# Shaping a nanobody against a staphylococcal phage protein

The target is a phage protein from Staphylococcaceae, and the sequence used here may be a single domain of it. The binding site is mostly helical, with a run of glutamates beside a patch of hydrophobic side chains and histidines.

Target sequence: MNYFLAIFKGKETDIKIITETKVIDEKSVSVPSHNYVKSLAEEIIELSHQNNLFHNDIKGIGLNIDDPEHIGYNSVESLKNDMTSTFGFEAIIDNDYEDLLVQLMK

Starting nanobody: QLQLVESGGGLVQPGGSLRLSCAASGFDSDVFFFAWVRQPHGKGLEYIATIRGRDGSTYYSDSVKGRFTISRDNAKNTLYLQMNSLKPEDTAMYYCARLDGYTPPDKAYKGQGTQVTVSS

Computed backbone of the complex, before any changes:
Amino acid sequence: MNYFLAIFKGKETDIKIITETKVIDEKSVSVPSHNYVKSLAEEIIELSHQNNLFHNDIKGIGLNIDDPEHIGYNSVESLKNDMTSTFGFEAIIDNDYEDLLVQLMK
Amino acid sequence: QLQLVESGGGLVQPGGSLRLSCAASGFDSDVFFFAWVRQPHGKGLEYIATIRGRDGSTYYSDSVKGRFTISRDNAKNTLYLQMNSLKPEDTAMYYCARLDGYTPPDKAYKGQGTQVTVSS
């Protein structure tokens, strides 16, 4: 199973394509905070296409972020709704990286 | 508001070439990706080629890589698919699509399609 994973670090976001056992590919990208979800989606989609992975090859997306207000959202729920709409599957958002992975892969 | 119109399909012999066109309203560099999607008769839709709106980077499924080329002309708001070394298994309805999110091929906004038939 392939998953998208994003780790918010402020000016940069680390994006990864992962499986239950390994990292397929990864990079750090500059994602503007004022249009974060849409800009993130473009970068993640490009990373997947570079690896010959398309929508039917990906099972979910997780975002590791401490505070959604850093990217202009007043709640985790509003961010989750926007990400779910943009990526086409239910987004998992958690500030605890290990809990995020457990939720993403279950 | 957005309109996609595919053309250029037809009957061609194996080993032949065709060029598909897609007239797209609002064809701009801020769209995430444009894509070609095909559906063989009685089978599911599949993405076969994508082009990034911002910089024109192109990506291909393994089934068409090296034989097909996606391109676009921003001045004409037109997306192209050059299809070379055609095989009978390339027979399908071909659609162009705009990707503003990560959308499964059956739910992507597409035109009416153009039929490509590769047969002796």

All structures and outcomes here are computed predictions, not measurements. Residues are numbered sequentially along each chain, not by an antibody scheme. Each round mutates the working design, the best binder so far, and is judged against it.

## Along the target's acidic helix

Round 1 makes Phe32Leu, replacing a ring that rests against target Lys38, Ala41, Glu42 and Ile45. The predicted verdict is an improved binder, and Leu32 joins the working design. Leucine keeps only Lys38 and Glu42, but binder Tyr102 gains a hydrogen bond to target Ser48, and binder Pro105 meets target Asn56. A smaller side chain may let the nanobody settle more comfortably.

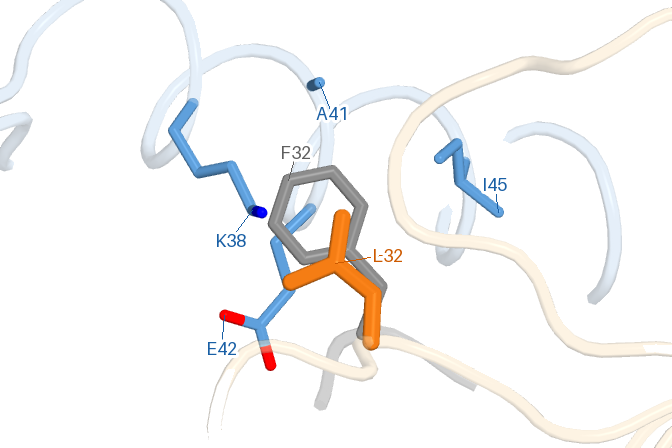
Phe32Leu, with the old side chain gray, the new one orange, and target Lys38, Ala41, Glu42 and Ile45 blue. Each close-up shows one of several predicted models, with close polar atoms joined by dashes; the description keeps to bonds found in a majority of the models.

Round 2 tries Tyr59Phe, where tyrosine hydrogen-bonds to target Glu46 and lies against His49 and Gln50. As a result, predicted affinity decreases, so Tyr59 stays. Phenylalanine touches all of these residues but cannot make the hydrogen bond, which probably explains the loss.

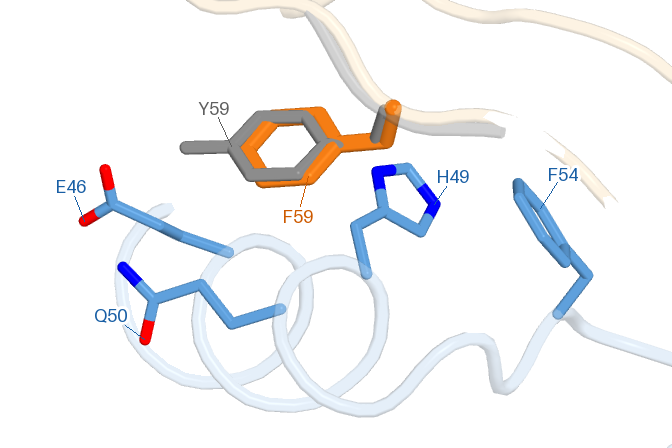
Tyr59Phe beside target Glu46, His49, Gln50 and Phe54.

Round 3 pairs Leu32Gly with Arg52Leu. Leu32 touches target Lys38 and Glu42, while Arg52 forms salt bridges with target Glu42 and Glu46. The model expects binding to fall sharply, and both are dropped. No reliable pose emerges. Lost packing and lost charge pairing could each contribute.

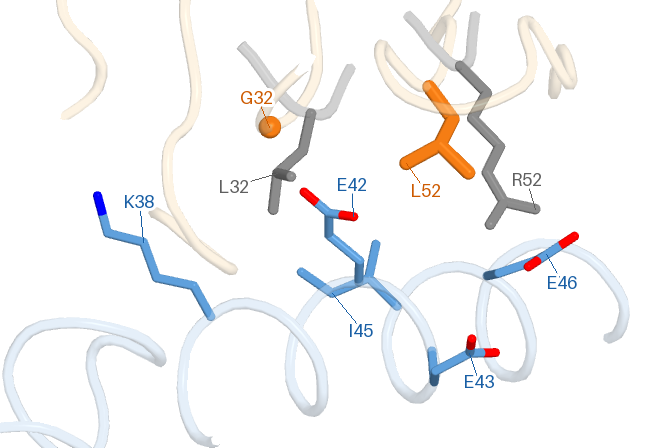
Arg52Leu and Leu32Gly near target Lys38, Glu42, Glu43, Ile45 and Glu46.

## The hydrophobic patch and the charged rim

Round 4 combines Asp30Trp and Tyr102His. The backbone of Asp30 hydrogen-bonds to target Lys38. Tyr102 nestles among target Phe4, Ile45, Phe54, His55, Ile58, Phe87 and Phe89, and makes hydrogen bonds there too. The computed verdict is a badly impaired binder, and neither mutation is kept. The variant cannot be placed with confidence. Histidine may be too small and polar for this patch, though the tryptophan could also be responsible.

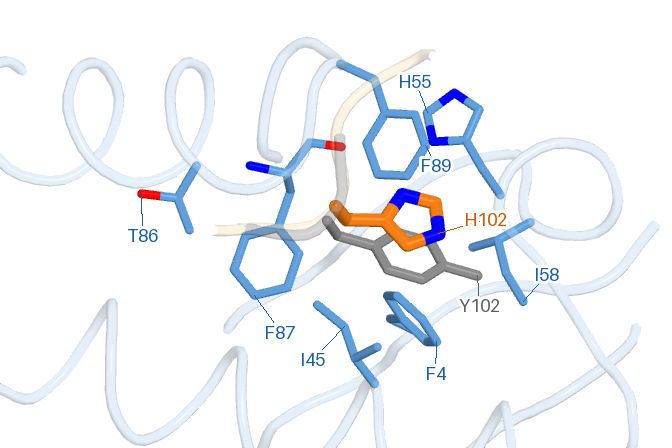
Tyr102His among target Phe4, Ile45, His55, Ile58, Phe87 and Phe89.

Round 5 makes Leu32Tyr, at the contact with target Lys38 and Glu42. With this change, modelled affinity decreases, and Leu32 remains. The pose is uncertain, but leucine has now outranked both phenylalanine and tyrosine, suggesting that an aromatic ring is too bulky here.

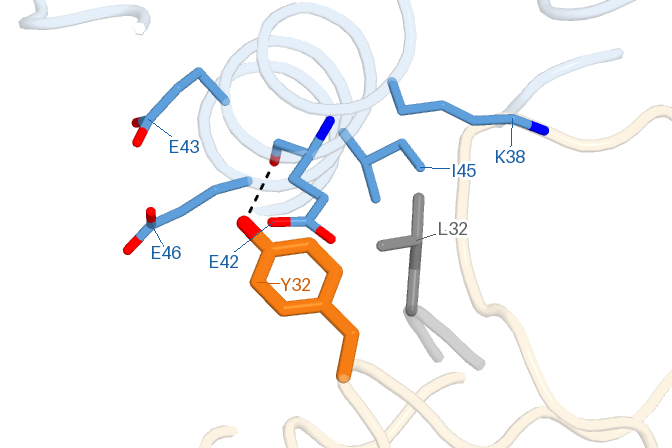
Leu32Tyr near target Lys38, Glu42, Glu43, Ile45 and Glu46.

Round 6 tries Asp100Leu, at a residue whose backbone hydrogen-bonds to target Lys38. Binding is expected to fall, so Asp100 stays. Leucine only grazes the lysine, and the hydrogen bond is gone. Aspartate may help by shaping its loop or by placing a negative charge near the lysine.

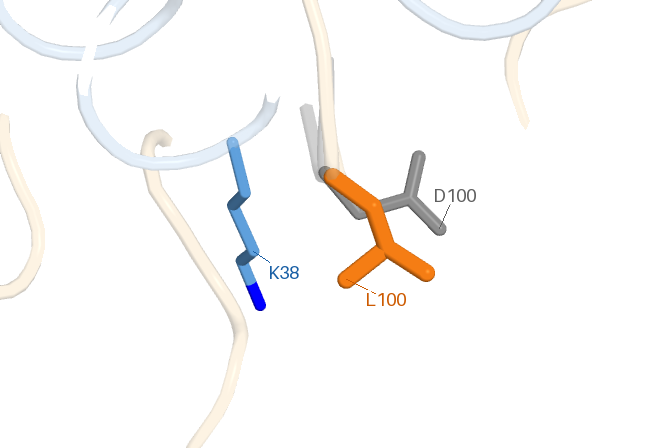
Asp100Leu beside target Lys38.

Round 7 makes Arg54Lys, replacing an arginine that forms salt bridges with target Glu42 and Glu43. The prediction is an equivalent binder, and the working design keeps Arg54. Lysine holds only the Glu42 bridge. Elsewhere, binder Tyr47 picks up target His55, while binder Tyr102 loses its bond to target Ser48. A positive charge within reach of Glu42 seems to be enough.

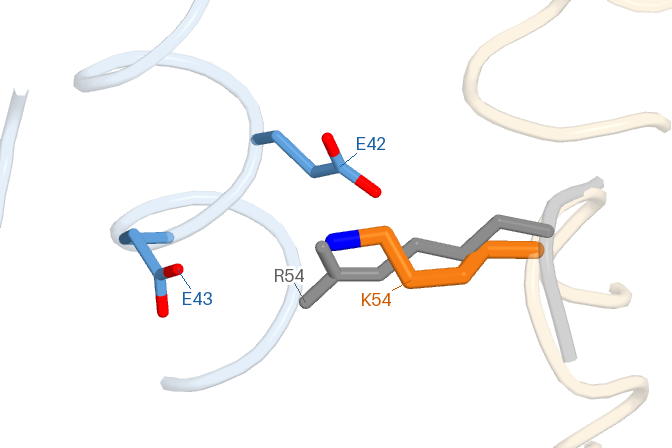
Arg54Lys facing target Glu42 and Glu43.

## The binder's CDR3 loop

Round 8 brings Tyr102Phe and Thr103Ile to CDR3, the nanobody's third binding loop. Tyr102 sits in the hydrophobic patch, hydrogen-bonding to target Ser48 and the backbone of Phe54 and His55. Thr103 just brushes target His55. As a result of the pair, predicted affinity increases greatly, and both are carried forward.

Phe102 keeps the ring's packing and its own backbone hydrogen bonds to target His55 and Thr86, while the hydroxyl's bonds disappear. Ile103 lightly touches His55 and Thr86, and binder Pro105 leaves target Asn56. Burying a hydroxyl means stripping water from it, and tyrosine's bonds may not have repaid that cost. Still, this round cannot credit either mutation alone.

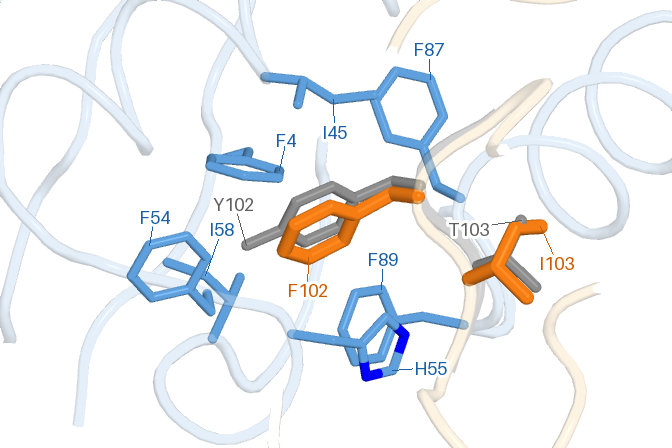
Tyr102Phe and Thr103Ile with target Phe4, Ile45, Phe54, His55, Ile58, Phe87 and Phe89.

Round 9 combines Phe102Asn and Pro104His, replacing the ring in the patch and a proline that leans on target His55. The model expects binding to fall steeply, and both are discarded. There is no dependable pose to inspect, but the variant plausibly loses both hydrophobic packing and loop stiffness.

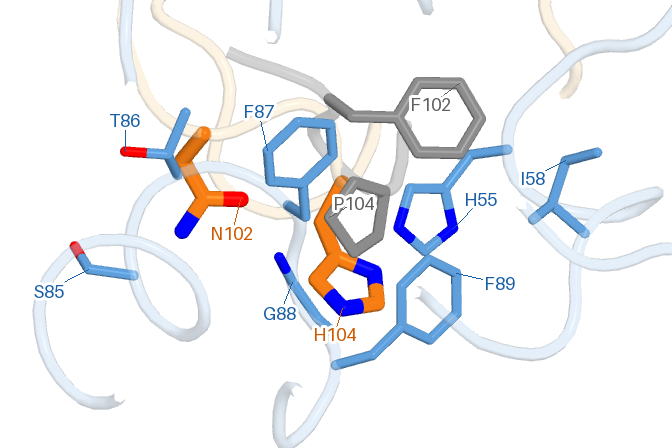
Phe102Asn and Pro104His laid onto the earlier design's pose, near target His55, Ile58, Thr86, Phe87, Gly88 and Phe89.

Round 10 tries Asp100Trp, where the aspartate now makes only glancing contact with target Lys38. The modelled verdict is a much poorer binder, so Asp100 stays. Tryptophan finds no consistent partner on the target. As with leucine, a hydrophobic replacement may disturb the loop or forfeit a helpful charge.

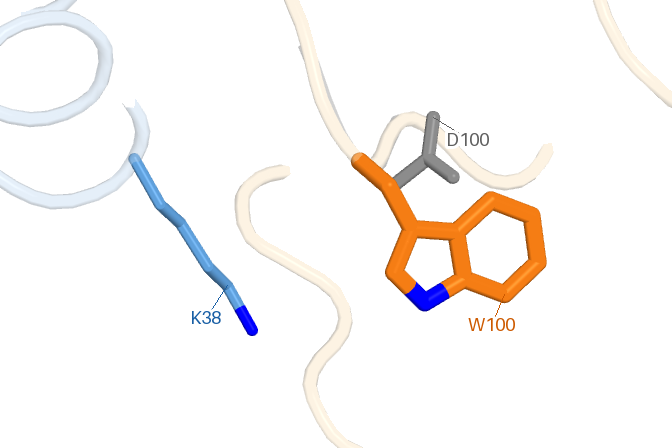
Asp100Trp beside target Lys38.

Round 11 pairs Phe102Asn with Ile103Thr, changing the ring in the patch and a neighbour that skims target His55 and Thr86. Computed affinity decreases as a result, and neither is kept. Asn102 retains the backbone hydrogen bonds and adds bonds to target His55 and the Phe87 backbone, while binder Tyr47 and Pro105 reach His55. However, position 102 loses target Phe4, Phe54, Ile58 and Phe89. New polar bonds seem a poor exchange for that packing, although Thr103 may share the blame.

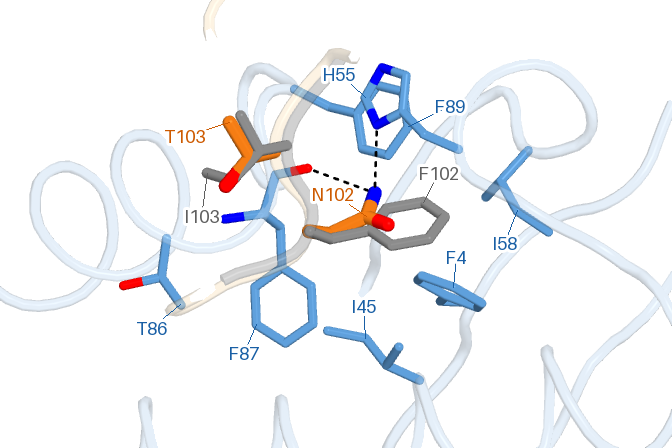
Phe102Asn and Ile103Thr with target Phe4, Ile45, His55, Ile58, Thr86, Phe87 and Phe89.

## Across the helix face and the neighbouring loops

Round 12 makes Tyr59Ile and Phe102Met. Tyr59 hydrogen-bonds to target Glu46 and touches His49 and Gln50, while Phe102 occupies the patch. For this pair, binding is expected to fall a long way, and the working design is unchanged. The model settles on no clear pose. Both replacements are hydrophobic, which suggests that ring shape, the Glu46 bond or both matter.

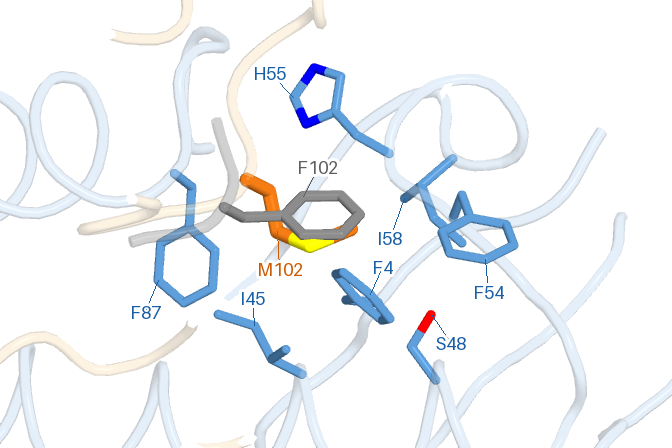
Phe102Met among target Phe4, Ile45, Ser48, Phe54, His55, Ile58 and Phe87.

Round 13 tries Ile103Asn, at a residue in faint contact with target His55 and Thr86. The predicted verdict is an improved binder, and Asn103 enters the working design. Asparagine itself only brushes His55, but binder Tyr47 now meets target His55 and binder Pro104 reaches target Gly88. The benefit is probably indirect, perhaps a shift in how the loop sits.

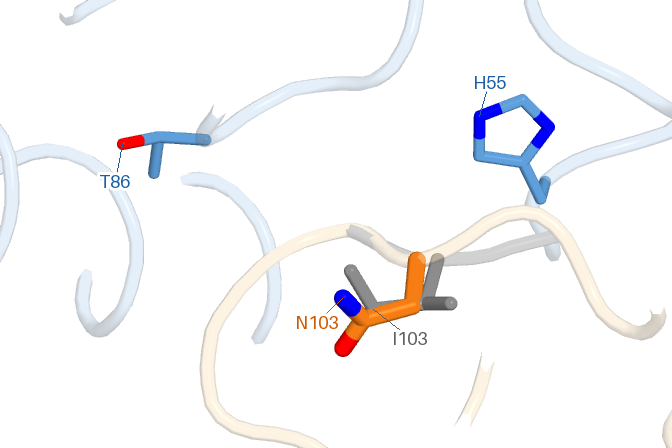
Ile103Asn near target His55 and Thr86.

Round 14 makes Phe33Met, replacing a ring that lies across target Ile45, Glu46 and His49. As a result, predicted affinity drops sharply, and Phe33 stays. No trustworthy pose is found. A flexible methionine may be unable to replace the ring's broad, rigid face against the helix.

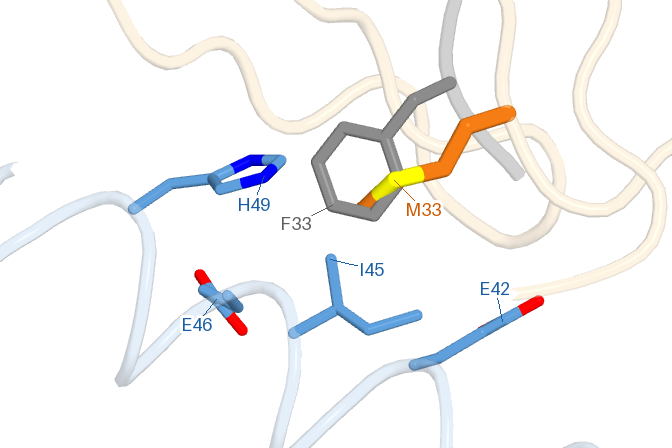
Phe33Met against target Glu42, Ile45, Glu46 and His49.

Round 15 tries Pro104Thr, where proline touches target His55 and Gly88. The model expects binding to fall heavily, so Pro104 remains. Threonine keeps His55 but loses Gly88. Binder Leu32 also parts from target Lys38, and binder Tyr47 from His55, while binder Arg54 gains packing against target Glu42. These scattered changes suggest that proline's rigidity helps position the whole interface.

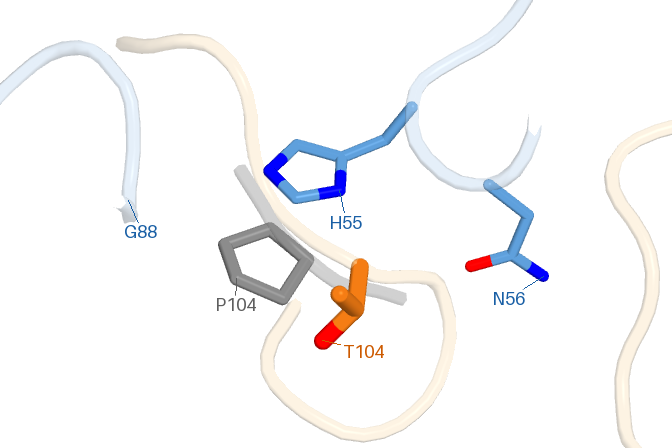
Pro104Thr beside target His55, Asn56 and Gly88.

Round 16 makes Gly101Asp, at a glycine that grazes target Ile45 and Thr86. The computed verdict is a severely impaired binder, and Gly101 is retained. Aspartate presses against Thr86, and binder Pro104 loses target Gly88. The loop may need glycine's backbone freedom, or may lack room for a charged side chain.

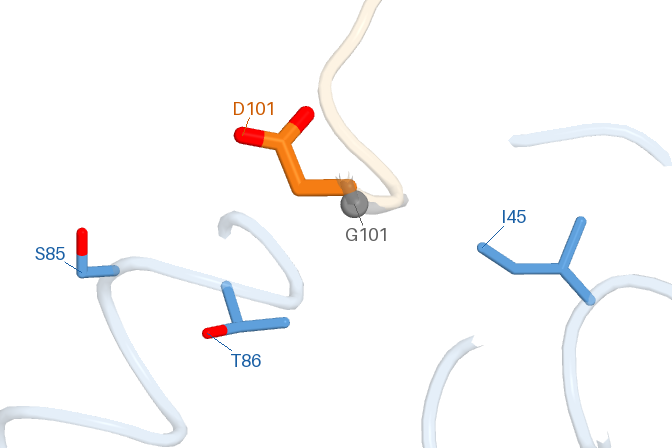
Gly101Asp near target Ile45, Ser85 and Thr86.

## The whole interface

The best design comes from round 13 and differs from the start by Phe32Leu, Tyr102Phe and Thr103Asn. It is predicted to bind far better than the starting nanobody, with a confidently modelled interface.

Final sequence: QLQLVESGGGLVQPGGSLRLSCAASGFDSDVLFFAWVRQPHGKGLEYIATIRGRDGSTYYSDSVKGRFTISRDNAKNTLYLQMNSLKPEDTAMYYCARLDGFNPPDKAYKGQGTQVTVSS

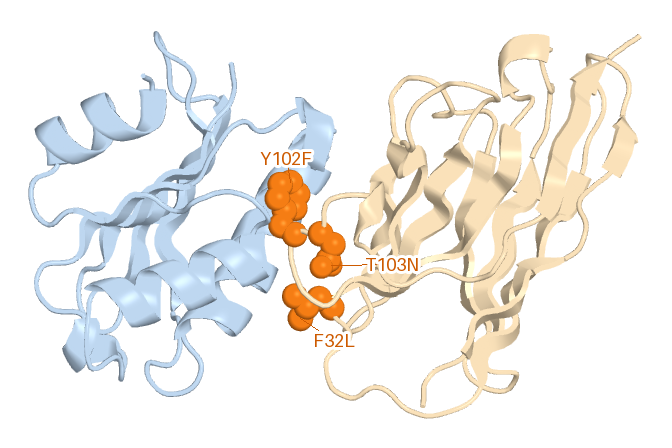
The final complex, with the target pale blue, the binder pale orange and the side chains that differ from the start as orange spheres.

The predictions favor a binder that sets Phe102 into the target's hydrophobic patch, secured by backbone hydrogen bonds to target His55 and Thr86. Around that anchor, the preferred loop has Asp100, Gly101 and Pro104, with asparagine ahead of isoleucine at 103.

Along the target's helix, they favor binder Phe33 for its flat ring, Tyr59 for its hydrogen bond and Leu32 for its moderate size. The target's glutamates are met by binder Arg52 and by either arginine or lysine at 54. Binder Tyr47 and Thr50, both untested, cover the area around target His49, Phe54 and His55.

On the binder, the predictions argue against aromatic bulk at 32, hydrophobic replacements at 100, aspartate at 101, and giving up the ring at 33 or the proline at 104. Histidine, asparagine and methionine at 102 also look unfavorable, though each was tried only alongside another mutation.